# Designing a minibinder against a Bacteroidota flavodoxin

The binder covers a surface of flavodoxin formed by several loops and the ends of neighbouring helices, where aromatic side chains lie among polar and acidic ones. The target comes from Bacteroidota, and the binder is an 80-residue helical miniprotein. Every structure here, and every gain, loss or lack of change, is a computational estimate rather than a measurement.

Target sequence: MKKTGLFYSFNTHKTAQVAQKIKELWEGDIDEINVEKASDDQLMAYDNYIMGVPTWFDGELPNYWDELVPALEDMNFKGKTFAIFGNGDQKGYPENFGDGVGIMAEIVEKQGGKVIGYTEADDYEFESSRALRDGKFVGLLLDFENQARKNNSRIKNWVKQIANQMVS

Starting binder: QERRYLKDGVFKRLTKSQQAIFDEVAEEFGLSEEEKEKVEALVIEVLHELQSNEISQNMNKEEKIDIVRDIIEEFFEKNR

The two are predicted to dock like this:
């Protein structure tokens, strides 16, 4: 049977709130993995991945993801799918909006993974983003600071979208 | 100098950007290698707390520098 893992930091507020909404909406089995404690075996154990990756500072991964990058870059993700979400601040960091999502997408793709869950970028106002490809985001970007009222509908639509795209 | 992450454990470290800032400020204050190790661990703990609260996502370079300086100054008050 195909396994789905939901990877995020359990110590976060905004990211964990989104992850809990995804779990509530998810119609199948899903395992929650705390990335701050994840082993290499857990990182390789799934067929479908949902990753919570906020943007830190001026366009960096949070430290708890950055610490895993060497391990991720040694893994083979062929045949696996990845759906990536992250919160950002399009007004406060207009040049780095959602960069964490883009950085993680590049890492898993370089290792043979397939990124799914592209979203439209036209309802946002920002200057640049590493998550932007051909006018779409490579994942779900959420903005609690400037667009919090849109979060629930964006999450609900995205969950439906990625569930249809995942390996079954 | 090894960190606990080197095997199967979960371990926190500074990112490249954070390390560059730490190294610059640590040299400014003339930290010994032993002091650098202790202060770096404190910086990591502070940054982990900030990331857990998701408060510092919009922090600029000057604010990052100020955090490191404050930690070093507090370290000196306790240890020098």
């Amino acid at each position: 049977m195909k396994k789905t893992g939901l990877f995020y930091s359990f110590n976060t507020h905004k990211t964990a709130q989104v992850a809990q909404k995804i779990k509530e909406l998810w119609e199948g089995d899903i395992d929650e993995i705390n990335v701050e404690k994840a082993s290499d075996d857990q990182l390789m154990a799934y067929d479908n991945y949902i990753m919570g990756v906020p943007t830190w500072f001026d366009g960096e991964l949070p430290n708890y993801w950055d610490e895993l990058v060497p391990a991720l870059e040694d893994m083979n993700f062929k045949g696996k799918t990845f759906a990536i979400f992250g919160n950002g601040d399009q007004k406060g960091y207009p040049e780095n909006f959602g960069d964490g999502v883009g950085i993680m997408a590049e890492i898993v793709e370089k290792q043979g993974g397939k990124v799914i869950g592209y979203t439209e970028a036209d309802d946002y106002e920002f200057e640049s983003s590493r998550a932007l490809r051909d006018g779409k985001f490579v994942g779900l970007l959420l903005d609690f600071e400037n667009q919090a009222r849109k979060n629930n509908s964006r999450i609900k639509n995205w969950v439906k979208q990625i569930a249809n795209q995942m390996v079954s | 100098q090894e960190r606990r992450y080197l095997k199967d454990g979960v371990f926190k470290r500074l990112t490249k950007s954070q390390q560059a800032i730490f190294d610059e400020v640590a040299e400014e204050f003339g930290l010994s290698e032993e002091e650098k190790e202790k202060v770096e661990a404190l910086v990591i703990e502070v940054l982990h707390e900030l990331q857990s609260n998701e408060i510092s996502q919009n922090m600029n370079k000057e604010e990052k520098i100020d955090i490191v300086r404050d930690i070093i100054e507090e370290f000196f008050e306790k240890n020098r």

Each trial modifies the best design so far and is compared with it. Residues belong to the binder unless identified as the target's.

## The binder's loops and the target's aromatic patch

Trial 1, Leu14→Ile, underperforms in silico. Leu14 lies in a loop and only grazes target Asn63, and the isoleucine variant gives no reliable pose. Branching near the backbone may disturb the loop, but there are no contacts to test that idea. Leu14 stays.

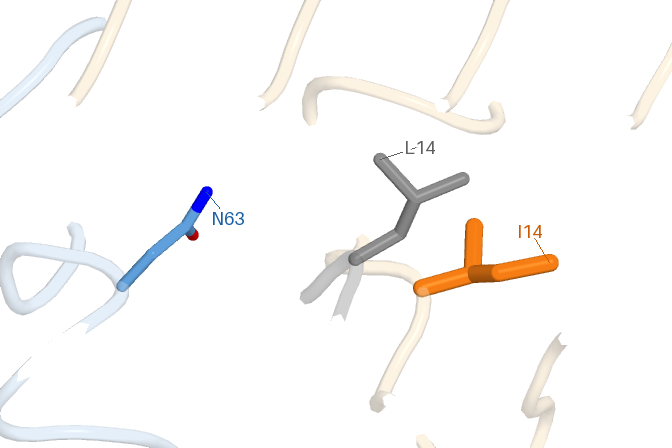
Leu14→Ile beside target Asn63, with the old side chain gray, the new one orange and target residues blue. Dashes in these pictures mark polar contacts in a single prediction; the discussion ignores those that don't recur across predictions.

In trial 2, Met59→Leu is predicted to improve binding and is kept. Both side chains rest against target Phe57 from a loop, and a backbone hydrogen bond appears between Ser52 and target His13. The less flexible leucine may steady the loop while preserving its hydrophobic contact.

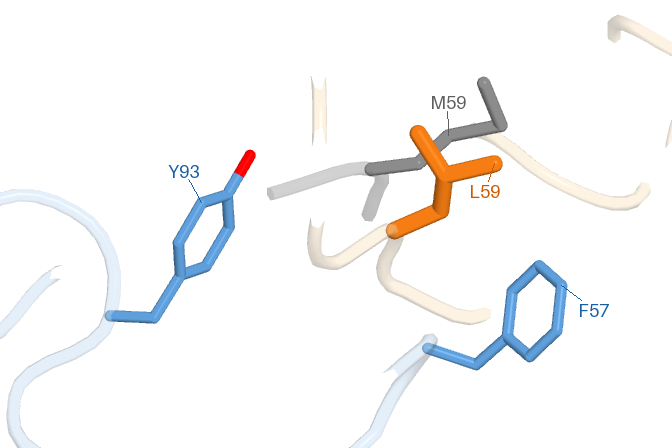
Met59→Leu with target Phe57 and Tyr93.

Trial 3 combines Ser17→Gly, Gln57→Thr, Asn58→Gln and Lys64→Tyr, and outperforms the best design so far in silico. In the loop after helix 2, Thr57 replaces glancing contacts with packing against target Gly88 and Asp89 and a hydrogen bond to target Glu145. Gln58 trades contacts with target Phe57 and Asp58 for Thr55 and Trp56, while still holding Tyr93.

Gly17, in helix 1, gives up serine's hydrogen bond to target Glu60. Tyr64, in helix 3, loses lysine's salt bridge to target Asp58 but lays a ring against target Phe57. Better packing may outweigh the lost polar bonds, though no substitution can be credited alone. All four carry forward.

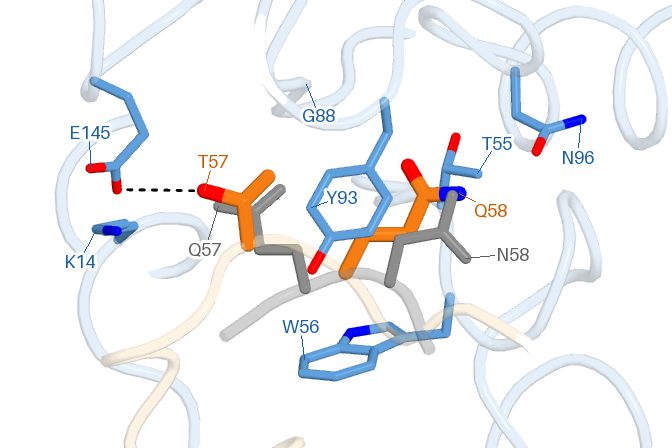
Gln57→Thr and Asn58→Gln among target Thr55, Trp56, Gly88, Tyr93 and Glu145.

Val46→Lys, in trial 4, is predicted to improve binding and is retained. Neither residue makes lasting contact with the target from this helix 2 position, so the contacts do not explain the gain.

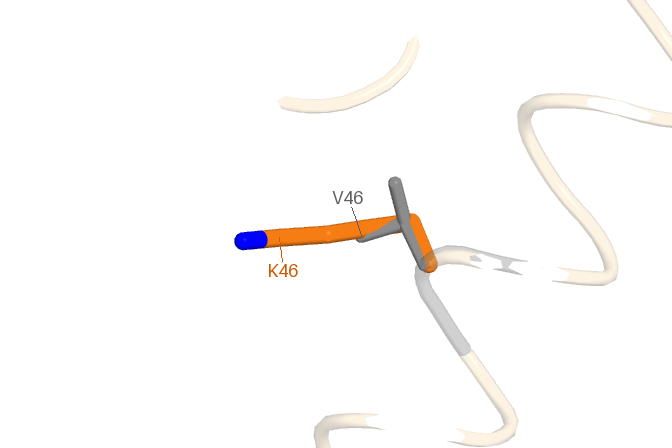
Val46→Lys, with no target residue close enough to draw.

## The target's Thr12–Thr15 segment and the interface rim

Trial 5 introduces Arg13→His, Asn53→Thr, Glu54→Asn and Ser56→Leu, and underperforms badly in silico. Glu54 hydrogen-bonds to the backbone of target His13, Lys14 and Thr15, at the start of a helix, where exposed NH groups suit a carboxylate. The shorter, neutral Asn54 hardly reaches them.

His13 of the binder adds a hydrogen bond to target Glu67, Leu56 meets target Trp56, and Thr53 makes no lasting contact. Losing the glutamate's network is a plausible cause, although it is not isolated. The set is dropped.

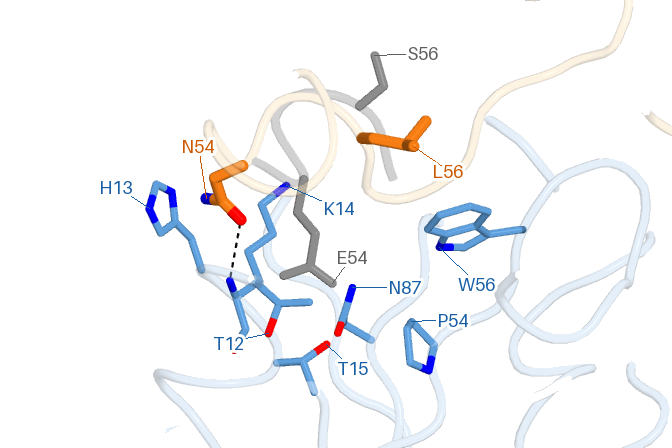
Glu54→Asn and Ser56→Leu near target Thr12, His13, Lys14, Thr15 and Trp56.

Together, Phe11→Leu, Thr15→Met, Ile21→Leu and Glu63→Gln are predicted to impair binding in trial 6. Leu11 loses the phenyl ring's contact with target Asn63, Tyr64 and Glu67, and Leu21 leaves target Phe57. Met15 cannot supply threonine's hydrogen bond to target Glu60, while Gln63 still bonds to target Tyr93. Backbone bonds from Lys12 and Arg13 also vanish, suggesting that their loop has loosened. None of the four is kept.

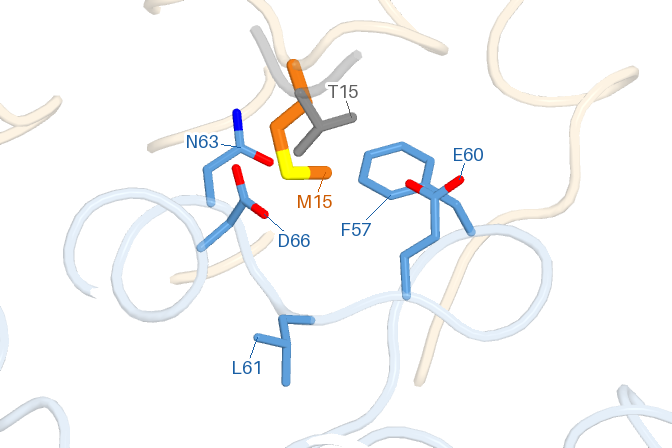
Thr15→Met near target Glu60, Asn63 and Asp66.

Trial 7 pairs Ser56→Asp with Glu63→His and falls to a large predicted impairment of binding. Asp56 gains hydrogen bonds to the backbone of target His13 and Lys14, but Ser52 loses its bond there, and His63 abandons target Tyr93. A second carboxylate may compete with Glu54 for the same site, or the lost tyrosine contact may matter more. Both are discarded.

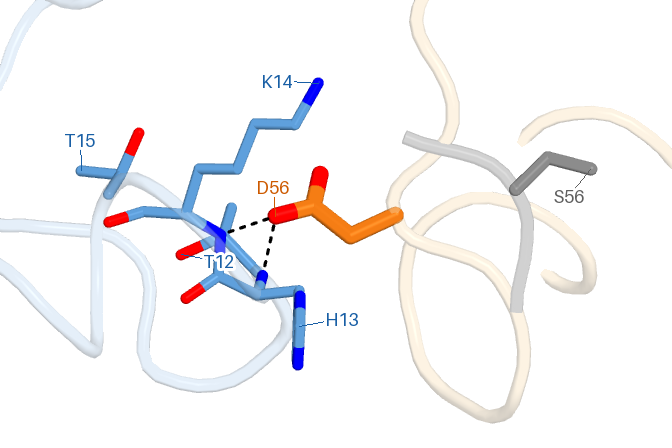
Ser56→Asp by target Thr12 through Thr15, with the old binder laid onto the new pose.

## Binder helix 2 and the flanking lysines

With Leu47→Asn and Ser52→Met, trial 8 outperforms the best design so far in silico. Asn47 touches target Trp56, which leucine did not steadily reach. Ser52 lay against target Asn11, whereas Met52 extends to target Thr12, Glu36 and Tyr64 as well, keeping the backbone bond to target His13. The long, flexible side chain appears to fill space that serine left empty. Both helix 2 substitutions carry forward.

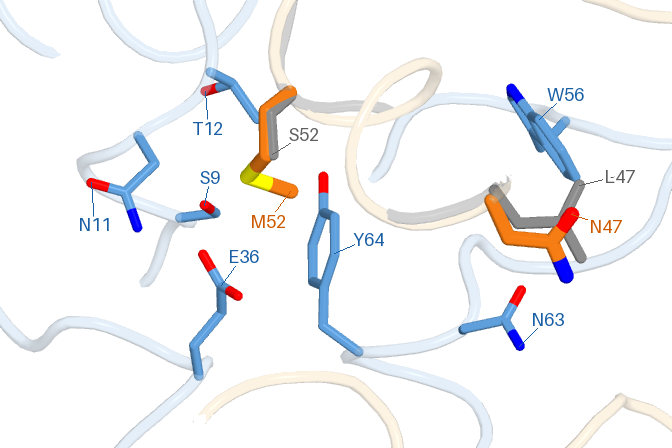
Ser52→Met and Leu47→Asn with target Asn11, Thr12, Glu36, Trp56 and Tyr64.

Trial 9 makes Lys12→Met and Lys61→Met, which are predicted to impair binding. Met12 loses the loop's backbone bond and close packing with target Glu67. Met61, in helix 3, still touches target Phe57 but cannot form the salt bridge to target Asp58. Removing positive charges beside acidic residues is a likely cost, and both lysines remain.

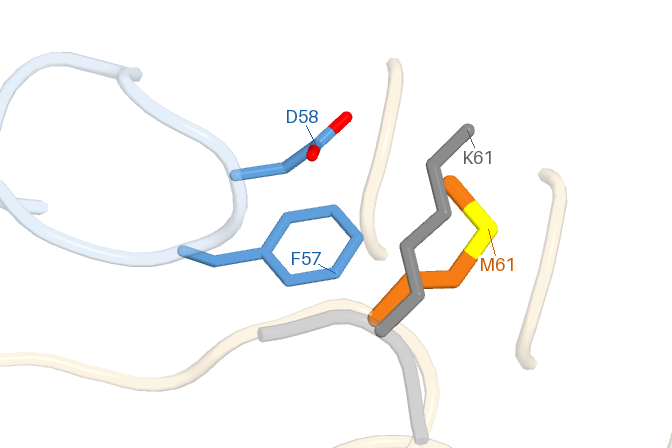
Lys61→Met beside target Phe57 and Asp58.

Met52→Ala sharply underperforms in silico in trial 10. Alanine only brushes target Asn11, surrendering the other methionine contacts, and His48 loses its hydrogen bond to target Glu36. This single substitution supports the inference that position 52 needs enough length to fill the site. Methionine stays.

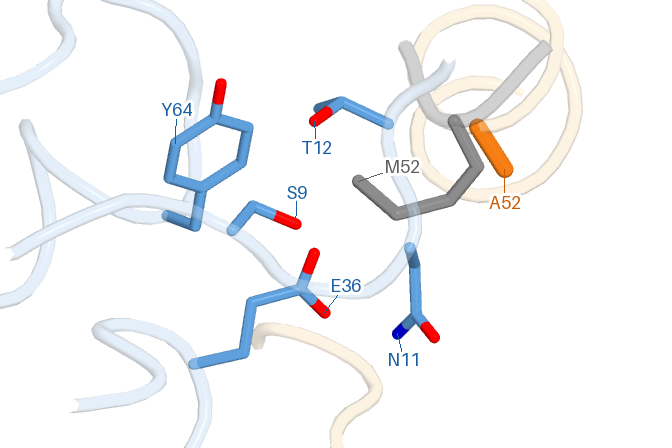
Met52→Ala facing target Ser9, Asn11, Thr12, Glu36 and Tyr64.

## The target's Asn63–Glu67 helix and the adjoining loop

In trial 11, Phe11→Leu with Leu50→Phe is predicted to impair binding severely. Leu11 only skims target Asn63 and Tyr64, against which phenylalanine sat. Phe50 contacts target Trp56 as leucine did, but Asn47 loses its contact there, possibly crowded out by the larger ring. The pair is not adopted.

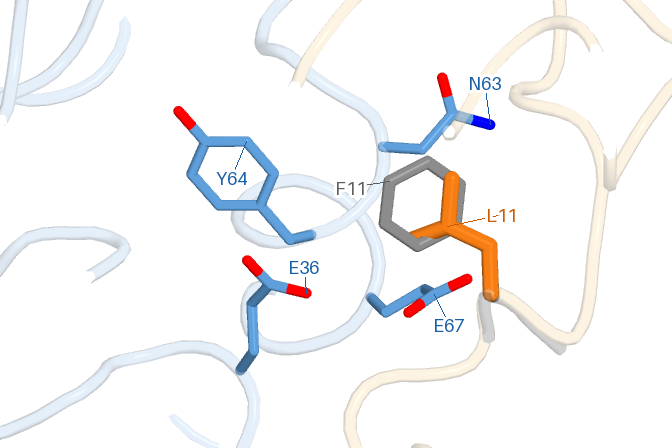
Phe11→Leu near target Glu36, Asn63, Tyr64 and Glu67.

Trial 12 brings together Phe11→Val, Ile21→Phe, Glu54→Tyr and Thr57→Asn, and underperforms by a wide margin in silico. Tyr54 loses the glutamate's hydrogen bonds, and Asn57 loses the bond to target Glu145. Val11 meets target Glu67 instead of Asn63 and Tyr64, while Phe21 stays against target Phe57. The pose shifts, plausibly because several anchors go at once, and new salt bridges from Arg13 do not compensate. The set is rejected.

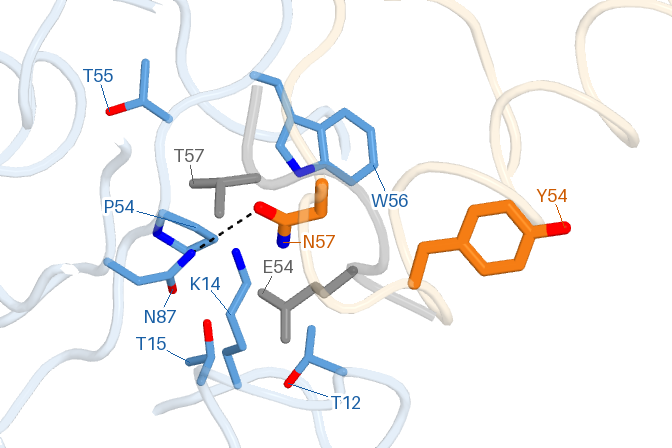
Glu54→Tyr and Thr57→Asn near target Thr12, Lys14, Thr15, Trp56 and Asn87.

Gln18→Glu, in trial 13, is predicted to impair binding. Glutamate keeps this helix 1 position's contacts with target Phe57 and Asn63 and adds a hydrogen bond to target Trp56. Placing a negative charge near target Glu60 may cost more than that bond returns, so Gln18 remains.

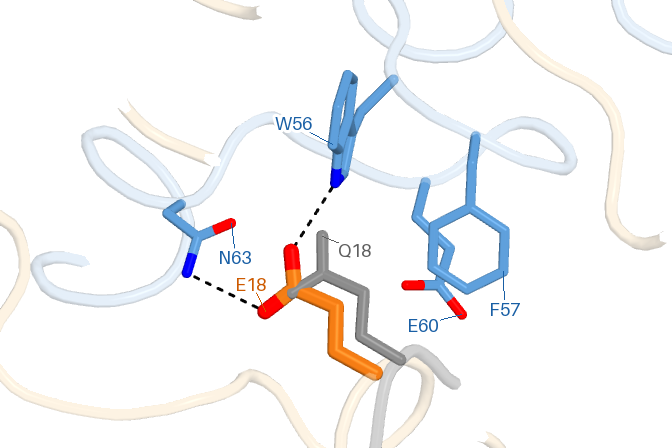
Gln18→Glu among target Trp56, Phe57, Glu60 and Asn63.

Trial 14, Phe11→Tyr, underperforms in silico. The ring leaves target Asn63 and Tyr64, and Lys12 releases target Glu67, although Arg13 gains a salt bridge to target Asp66. The added hydroxyl may be hard to accommodate without rearranging the loop. Phenylalanine is retained.

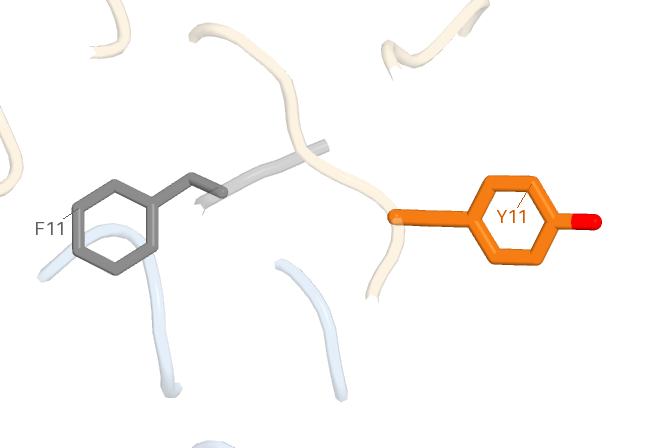
Phe11→Tyr, with the old binder laid onto the new pose and no target residue close enough to draw.

On its own, Phe11→Leu is predicted to impair binding in trial 15 and is dropped. Leucine likewise leaves target Asn63 and Tyr64, and Lys12 again lets go of target Glu67. Hydrophobicity alone therefore seems insufficient here. The loss is milder than in trial 11, suggesting that Phe50 added its own cost.

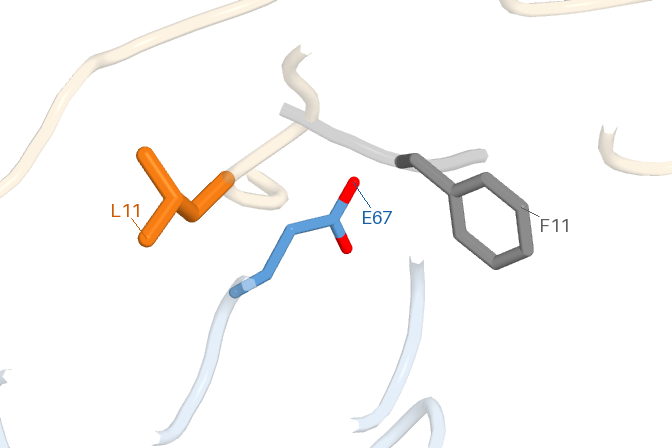
Phe11→Leu near target Glu67, with the old binder laid onto the new pose.

Trial 16 couples Phe11→Tyr with Gln18→Arg and strongly underperforms in silico. This time Tyr11 stays against target Asn63 and Tyr64, and Arg18 keeps glutamine's partners while adding a salt bridge to target Glu60. Yet Lys12 and Arg13 lose their backbone bonds to target Glu67. The drop exceeds that of Tyr11 alone, so arginine may also fit poorly despite its complementary charge. Neither is kept.

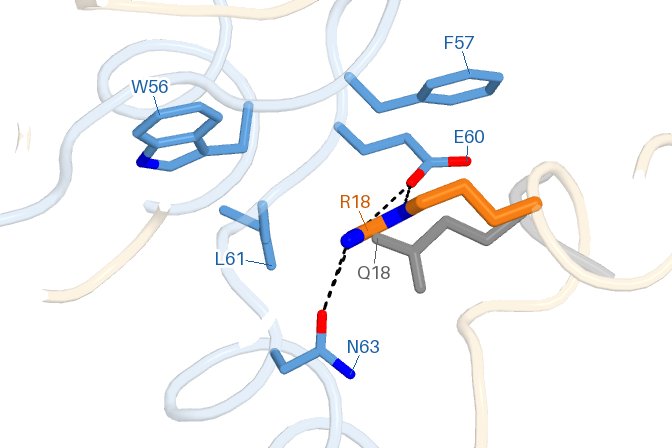
Gln18→Arg among target Trp56, Phe57, Glu60 and Asn63.

For trial 17, Phe11→His, Gln51→His, Leu59→Phe and Tyr64→Leu are predicted to impair binding greatly. His11 makes no lasting contact. His51 still touches target Trp56 and bonds to the backbone of target Phe57, but loses glutamine's hydrogen bonds to target Asn63. Phe59 and Leu64 lie against target Phe57 without their predecessors' contact with target Trp56. The pose shifts, the cause cannot be assigned to one substitution, and all are discarded.

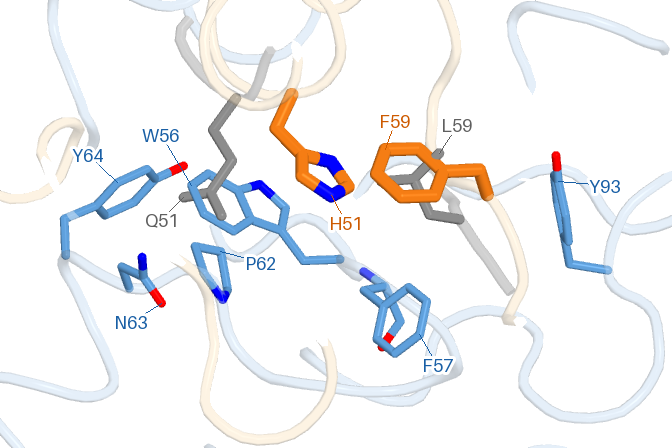
Gln51→His and Leu59→Phe near target Trp56, Phe57, Asn63 and Tyr93.

## What this target wants from a binder

The best design overall is that of trial 8, carrying Ser17→Gly, Val46→Lys, Leu47→Asn, Ser52→Met, Gln57→Thr, Asn58→Gln, Met59→Leu and Lys64→Tyr. It far outperforms the starting binder in silico, and its interface is modelled with confidence.

Final binder: QERRYLKDGVFKRLTKGQQAIFDEVAEEFGLSEEEKEKVEALVIEKNHELQMNEISTQLNKEEYIDIVRDIIEEFFEKNR

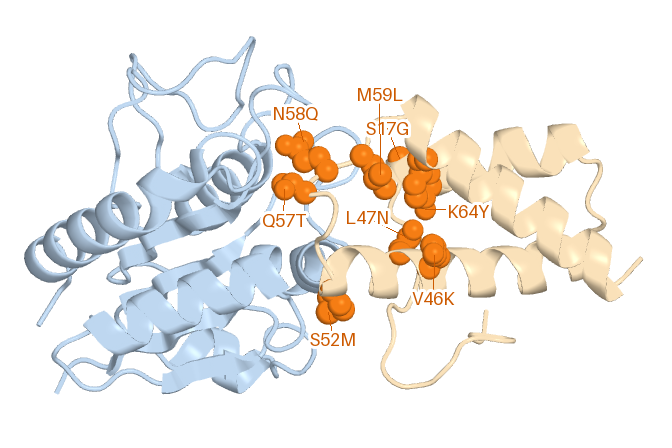
The final complex, with the target pale blue, the binder pale orange and side chains that differ from the start as orange spheres.

The predictions favor covering target Trp56 and Phe57 with nonpolar side chains, supplied by Ile21, Leu50, Leu59 and Tyr64, alongside the neutral amides of Gln18, Asn47 and Gln51. Single substitutions give the clearest support for a long methionine at 52, leucine at 59, glutamine at 18 and an unsubstituted phenyl ring at 11, which appears to position the loop that binds target Glu67.

Around this core, the predictions favor a carboxylate at 54 facing the target's His13–Thr15 backbone, a threonine at 57 reaching target Glu145, a lysine at 61 beside target Asp58 and a glutamate at 63 against target Tyr93. These preferences are less certain because they rest on combined substitutions.

The models argue against shrinking Met52, replacing Phe11, charging position 18 or putting isoleucine at 14. They also give little reason to chase an extra hydrogen bond or salt bridge when it comes at the expense of existing packing and backbone bonds.